# Shaping a nanobody for interleukin-19

This mostly helical site on human interleukin-19 mixes acidic and basic side chains. A binder must pull water away from these groups and offer worthwhile contacts in return, on a surface where a charge that suits one residue may repel its neighbor.

Target sequence: LRRCLISTDMHHIEESFQEIKRAIQAKDTFPNVTILSTLETLQIIKPLDVCCVTKNLLAFYVDRVFKDHQEPNPKILRKISSIANSFLYMQKTLRQCQEQRQCHCRQEATNATRVIHDNYDQLEVHAAAIKSLGELDVFLAWINKNHEVMFSA

Starting nanobody (VHH): QVQLVESGGGVVQPGRSLRLSCAASGFAFSRRDMGWYRQAPGKQRELVAYINSDGSDIRYADSVKGRFTISRDNSKNTMYLQMNSLKPEDTAVYYCARILNSDFDDVYWGQGTQVTVSS

Modelled complex:
């Protein structure tokens, strides 16, 4: 189904993030730690690994990062909220595909996501959330590189 | 490495109580949602009770509401399940679980402890 392809939502998210990227990343007090570090080393072998990692990372952002952040600037907060809504839409799209074709993880992909949660949990919750928001460029670059390999291929 | 070690299972008569414990190590227990699952012979593993990281959100399967109580002690990295008014239908292997997402489809389970309720 075309709903497994999330590329059309990506342009909105990328544009919104670019508007706030510098402000968010300037607030990162732990620049030597990378919460999304395992994405750099994760080898993608099968299209279902992309589906699984994407599903798990969307859940990570929706369940933890967007709920935990604190942003006093209302213009920046509106952009974060817009990005969060796009993530919710992508989650719904992937659930539809998952019901039809099953999004299964290899253990290595599951472990990579679990390490991301562990990295997040080691930091103070608001600092972790701000840092994870700043790492959206890493996640979005990863999706753009890999989204053509998802179920529709 | 992540370890979840269950204890407190055993054989008891109907109507009696048991308290299960789960000792956790290898991760930030106080920051993690947890739960108890059980698997009866010939059945799928099912969520029995859920507790979020600070204990402010607790949920139970309908079959155990009012009889079971989940709790956690973050200073001891331990989770508990108090099981009162036990029934033969509660016979199962009980698993401590680390729950990573709100869809409950990324779960790390312990080895399990047997609970048998019989005359």
């Amino acid at each position: 189904l075309r709903r497994c392809l999330i590329s059309t939502d990506m342009h909105h998210i990328e544009e919104s993030f670019q508007e706030i990227k510098r402000a968010i990343q300037a607030k990162d007090t732990f620049p030597n730690v990378t919460i999304l570090s395992t994405l750099e080393t994760l080898q993608i072998i099968k299209p279902l690994d992309v589906c699984c990692v994407t599903k798990n990372l969307l859940a990570f952002y929706v369940d933890r990062v967007f709920k935990d952040h604190q942003e006093p600037n209302p213009k920046i907060l509106r952009k974060i909220s817009s990005i969060a809504n796009s993530f919710l839409y992508m989650q719904k799209t992937l659930r539809q595909c998952q019901e039809q074709r099953q999004c299964h993880c290899r253990q290595e992909a599951t472990n990579a996501t679990r390490v991301i949660h562990d990295n997040y949990d080691q930091l103070e919750v608001h600092a972790a959330a701000i840092k994870s928001l700043g790492e959206l460029d890493v996640f979005l670059a990863w999706i753009n590189k890999n989204h053509e390999v998802m179920f529709s291929a | 490495q992540v370890q979840l070690v269950e204890s407190g299972g055993g054989v008891v008569q109907p109507g009696r109580s048991l308290r299960l414990s789960c000792a956790a190590s290898g991760f930030a227990f106080s920051r993690r949602d947890m739960g108890w699952y059980r698997q009866a012979p010939g059945k799928q593993r099912e969520l029995v009770a859920y507790i979020n990281s600070d204990g402010s959100d607790i949920r139970y399967a309908d079959s155990v509401k009012g009889r079971f109580t989940i709790s956690r002690d973050n200073s001891k990295n331990t989770m508990y399940l108090q099981m009162n008014s036990l029934k033969p239908e509660d016979t199962a292997v009980y698993y401590c679980a680390r729950i990573l997402n709100s869809d409950f489809d990324d779960v790390y389970w312990g080895q399990g402890t047997q609970v048998t309720v019989s005359s």

Numbering runs sequentially along each chain, not by an antibody scheme. Every structure and binding effect here is computed, not measured.

## Asp106Gln

The starting nanobody is the first working design. It has no reliable placement on the target, so the contacts of Asp106, in its CDR3 loop, are unknown. After Asp106Gln, does it bind more or less avidly?

Prediction: Probably less avidly. The placement stays uncertain, leaving no contacts to explain the result. Asp106 stays.

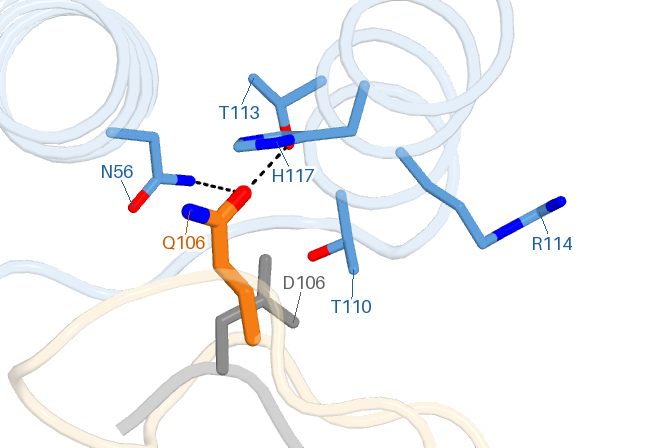
Asp106Gln, with the old side chain gray, the new one orange, and target Asn56, Thr113 and Arg114 blue. Throughout, dashed lines are the polar contacts of just the one model drawn; some don't hold up in repeat predictions, and the text doesn't count them.

## Asp103Ser

Binder Asp103, also in CDR3, likewise has no assignable contacts. True or false: relative to the working design, Asp103Ser would favor binding.

Prediction: False; it would disfavor binding. The negative charge may be useful, but there is no trustworthy complex to show how. Asp103 stays.

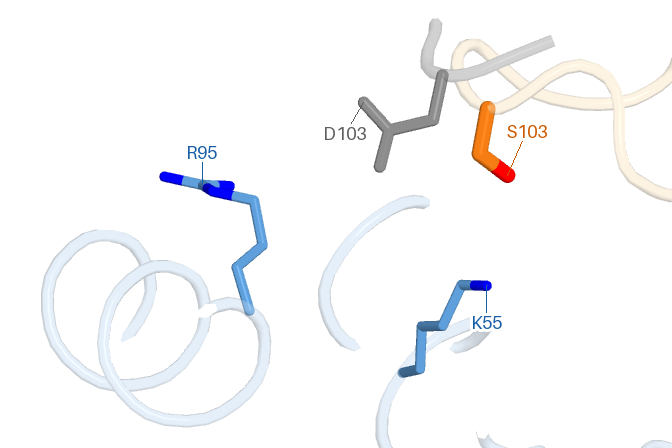
Asp103Ser, shown with target Lys55 and Arg95.

## Phe27Asn + Asp106Phe

Neither Phe27, in the binder's CDR1, nor its Asp106 has known partners. Could Phe27Asn + Asp106Phe give the binder a tighter hold?

Prediction: Yes, a tighter hold, and a defined complex emerges. Binder Asn27 grazes target Gln122, while Phe106 rests against target Lys55 and Asn56. An aromatic ring may suit lysine's hydrocarbon stem, though this design cannot separate the two mutations. Both enter the working design.

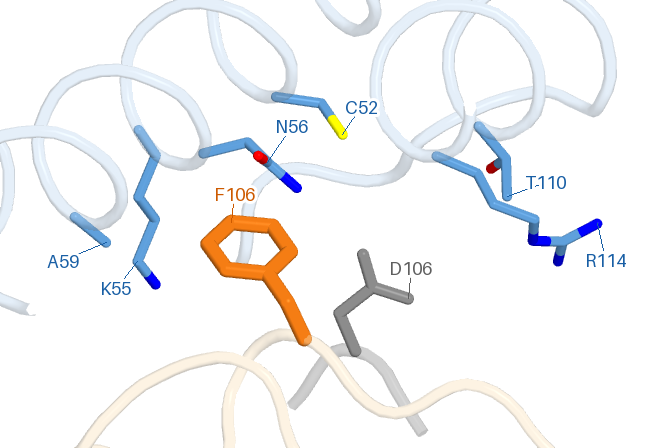
Asp106Phe, shown with target Cys52, Lys55 and Asn56.

## Arg32Asn + Asn52Ser

Binder Arg32, in CDR1, lies against target Asp121 in a salt bridge and hydrogen-bonds to target His117, but sits near the target's positive Arg64. Binder Asn52, in CDR2, has no stable contact. Does Arg32Asn + Asn52Ser strengthen or weaken the complex?

Prediction: It does neither to any clear degree. Asn32 hydrogen-bonds to target Asp121, and Ser52 finds no steady partner. Binder Tyr108 gains contacts with target Thr110, while binder Arg98 approaches the like-charged Arg64. Gains and losses may cancel. Neither mutation is kept.

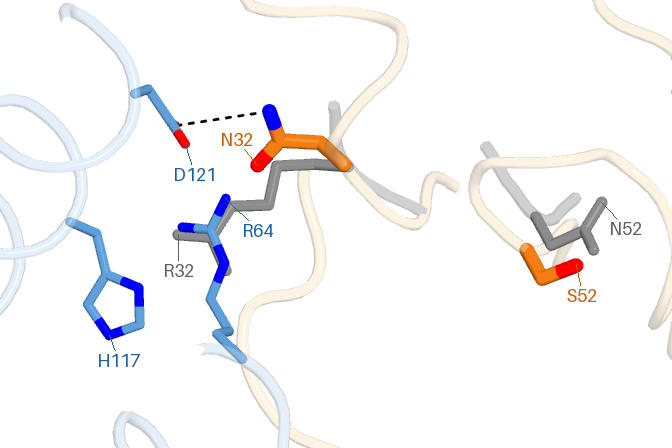
Arg32Asn + Asn52Ser, shown with target Arg64, His117 and Asp121.

## Phe106Leu

Binder Phe106 leans on target Lys55 and Asn56. Does the Phe106Leu variant hold on more tightly?

Prediction: Seemingly yes. The binder shifts, and Leu106 settles against target Thr113 and Arg114. The backbone of binder Val107 now hydrogen-bonds to Arg114, and binder Tyr108 packs and hydrogen-bonds with target Asp118. The smaller hydrophobic side chain may allow this snugger seating. Leu106 is carried forward.

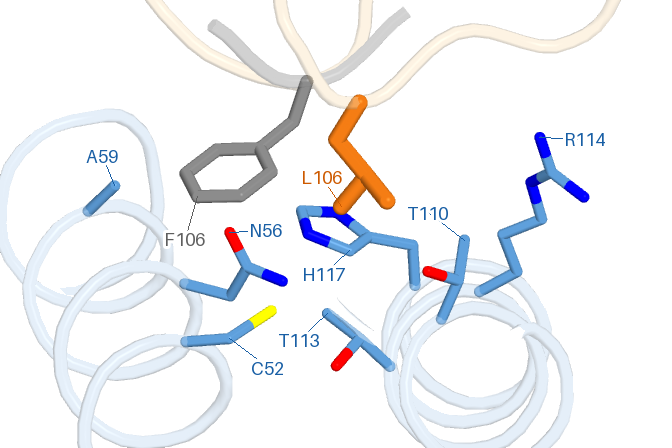
Phe106Leu, shown with target Asn56, Thr113 and Arg114.

## Ala28Lys

Binder Ala28, in CDR1, sits against target Asp121. Does the Ala28Lys variant still hold on as well as before?

Prediction: No, it holds on less well. Lys28 only brushes Asp121 and forms no salt bridge, although binder Asn27 gains hydrogen bonds to target Asp118. Lysine apparently sacrifices a close fit without pairing its charge. Ala28 stays.

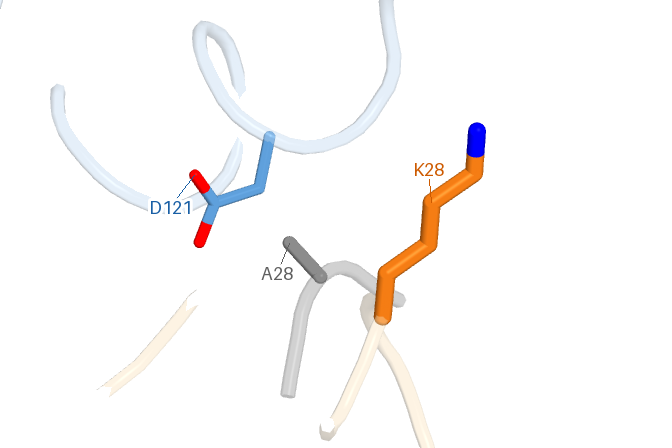
Ala28Lys, shown with target Asp121.

## Asn101Ser + Tyr108Asn

In the binder's CDR3, Asn101 skims target Asn56, Ala59 and Asp63. Binder Tyr108 lies on target Arg114 and Asp118, hydrogen-bonding to the latter. After Asn101Ser + Tyr108Asn, does the binder bind more or less avidly?

Prediction: More avidly, it seems. Ser101 only just reaches target Asp63, and Asn108 grazes target Arg114. However, binder Arg98 gains a salt bridge to Asp118, and binder Arg31 no longer sits near target Arg64. Smaller side chains may let neighboring charges pair better, but neither mutation can be credited alone. Both are kept.

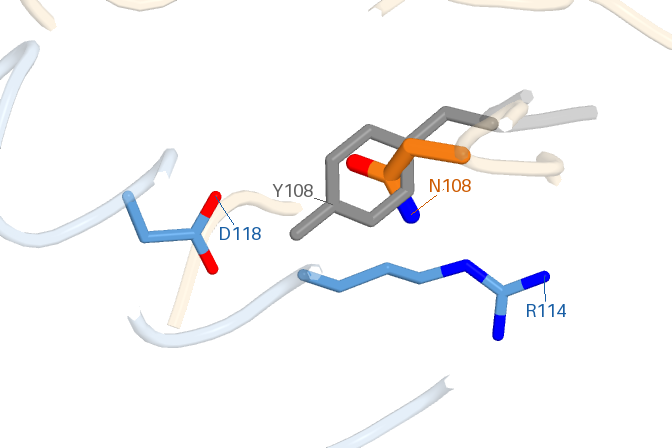
Tyr108Asn, shown with target Arg114 and Asp118.

## Asp103Trp

Binder Asp103 now forms a salt bridge with target Lys55. True or false: relative to the working design, Asp103Trp would favor binding.

Prediction: False; it would strongly disfavor binding. Trp103 lies against target Lys55, Gln91 and Arg95, but the salt bridge is gone. So are the hydrogen bonds from binder Arg31 to the target backbone and from binder Val107 to target Arg114. The bulky ring may unsettle the wider interface. Asp103 stays.

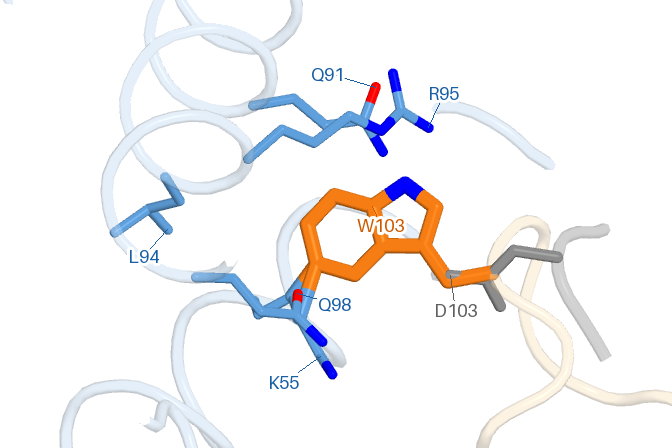
Asp103Trp, shown with target Lys55, Gln91 and Arg95.

## Arg32Asn with Leu106 in place

Binder Arg32 presses against target Arg64 despite their like charges, packs and hydrogen-bonds with target His117, and forms a salt bridge with target Asp121. Could Arg32Asn alone tighten the hold?

Prediction: No, the hold loosens. Asn32 hardly reaches Arg64 or Asp121. Binder Arg31 takes over the salt bridge but also nears Arg64, and binder Val107 loses its hydrogen bond to target Arg114. In this setting, asparagine seems too short to replace arginine's contacts. Arg32 stays.

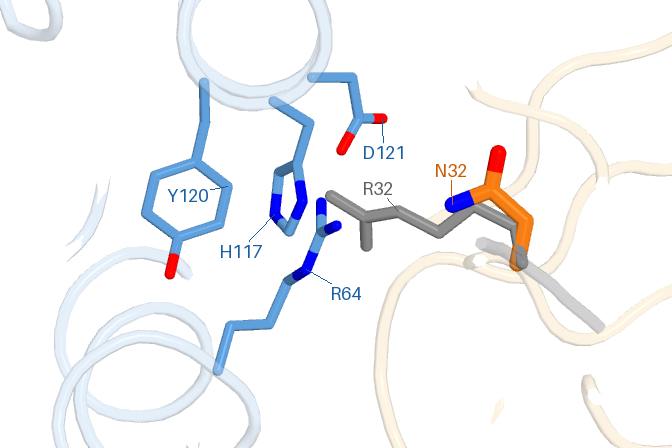
Arg32Asn, shown with target Arg64, His117, Tyr120 and Asp121.

## Leu106Phe

Binder Leu106 now rests only on target Thr113. Does Leu106Phe strengthen or weaken the complex?

Prediction: It strengthens it. Phe106 returns to target Lys55 and Asn56, binder Arg32 packs against target Asp121, and binder Asn108 against target Arg114. The binder does lose its Asp103 salt bridge and Val107 hydrogen bond. Only binder positions 101 and 108 have changed since leucine was favored, so the preferred side chain appears to depend on its loop neighbors. Phe106 joins the working design.

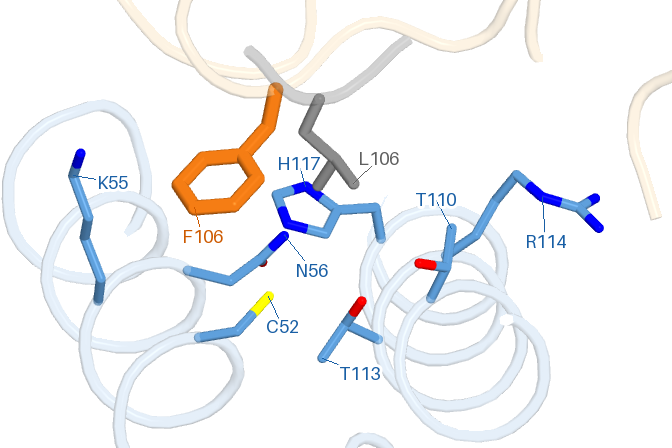
Leu106Phe, shown with target Lys55, Asn56 and Thr113.

## Phe29Ile

Binder Phe29, in CDR1, makes no lasting target contact. Does the Phe29Ile variant hold on more tightly?

Prediction: Seemingly yes, slightly. Ile29 has no steady partner either, and binder Arg32 loses its packing against target Asp121 while keeping the salt bridge. The contacts do not explain the gain. Ile29 is kept.

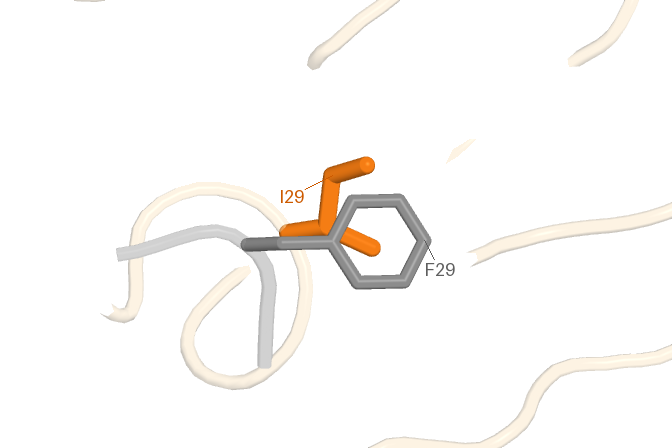
Phe29Ile, with no target residue near enough to draw.

## Arg32Asn with Ile29 and Phe106 in place

Binder Arg32 still engages target His117 and Asp121, close to target Arg64. Does the Arg32Asn variant hold on as well as the working design?

Prediction: Yes, about as well. Asn32 hydrogen-bonds to Asp121, and binder Asn27 gains contacts with target Asp118 and Asp121. Binder Gln1, Val2 and Phe106 each lose a contact. Asparagine seems tolerable when it can hydrogen-bond to Asp121, but offers no advantage. Arg32 stays.

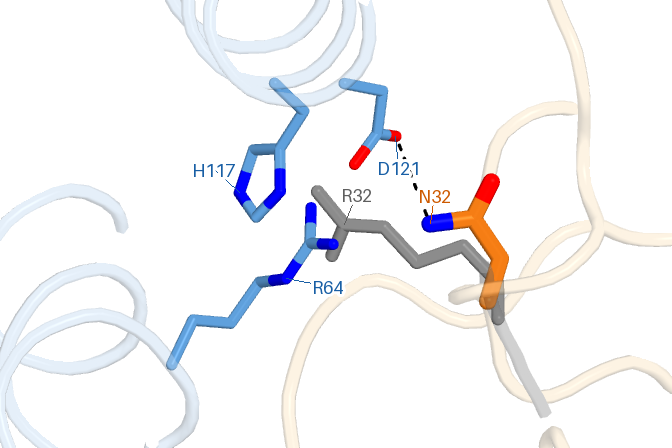
Arg32Asn, shown with target Arg64, His117 and Asp121.

## Asn108Trp

Binder Asn108 lies against target Arg114. After Asn108Trp, does the binder bind more or less avidly?

Prediction: Less avidly, it seems. Trp108 covers target Thr110 as well as Arg114. Binder Arg31 gains packing with target Glu124 and Val125, but loses its hydrogen bond to the backbone of target Asp121 and approaches target Arg64. The extra packing probably cannot repay these polar costs. Asn108 stays.

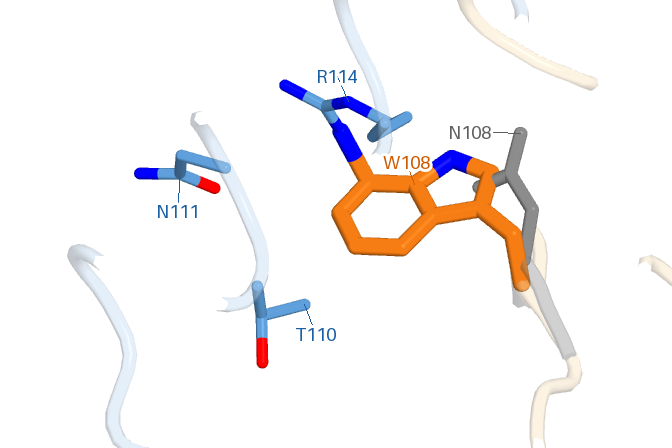
Asn108Trp, shown with target Thr110, Asn111 and Arg114.

## Asn27Phe + Arg32Asn

Binder Asn27 lightly touches target Asp121, while binder Arg32 holds target His117 and Asp121. True or false: relative to the working design, Asn27Phe + Arg32Asn would favor binding.

Prediction: False; it would disfavor binding. Phe27 lies on Asp121, and Asn32 hydrogen-bonds to it. The binder's backbone gains hydrogen bonds to target Gln122 and Arg64, but its Gln1, Arg31 and Phe106 lose contacts, and Arg31 nears Arg64's like charge. Because Arg32Asn alone is roughly neutral in this background, Phe27 is the likely cause. Neither mutation is kept.

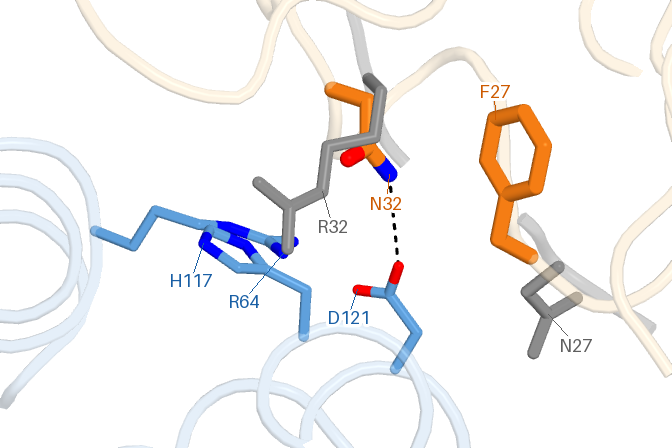
Asn27Phe + Arg32Asn, shown with target Arg64, His117 and Asp121.

## What this target wants from a binder

The best design carries Phe27Asn + Phe29Ile + Asn101Ser + Asp106Phe + Tyr108Asn. It is predicted to bind far better than the start, with a confidently modelled interface.

Final sequence: QVQLVESGGGVVQPGRSLRLSCAASGNAISRRDMGWYRQAPGKQRELVAYINSDGSDIRYADSVKGRFTISRDNSKNTMYLQMNSLKPEDTAVYYCARILSSDFDFVNWGQGTQVTVSS

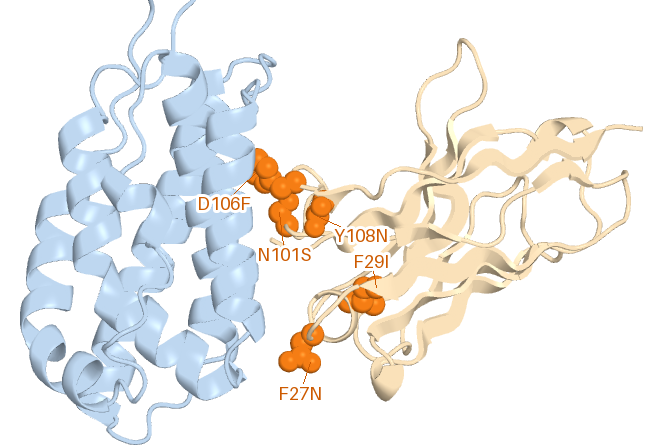
The final complex, with the target pale blue, the binder pale orange, and side chains that differ from the start as orange spheres.

The predictions favor arginines facing the target's acidic patch. Binder Arg98 forms salt bridges with target Asp118 and Asp121, binder Arg32 engages target Asp121 and His117, and binder Arg31 hydrogen-bonds to the target backbone at Asp121 and Leu123. From the binder's framework, Gln1 and Val2 hydrogen-bond to target Arg114 and Asp118, respectively.

CDR3 supplies mixed chemistry in the model: Leu100 packs against target His117, Ser102 hydrogen-bonds to target Asp63, and Asp105 pairs with target Lys55. Binder position 106 favors a hydrophobic side chain, with phenylalanine preferred when the small, polar Ser101 and Asn108 are present.

On the binder, the predictions also favor keeping Asn27, Ala28 and Asp103, with a slight preference for Ile29. They disfavor lysine at 28, tryptophan at 103 or 108, and probably phenylalanine at 27. On this surface, added bulk is expected to cost more than it gains when it disturbs salt bridges and hydrogen bonds.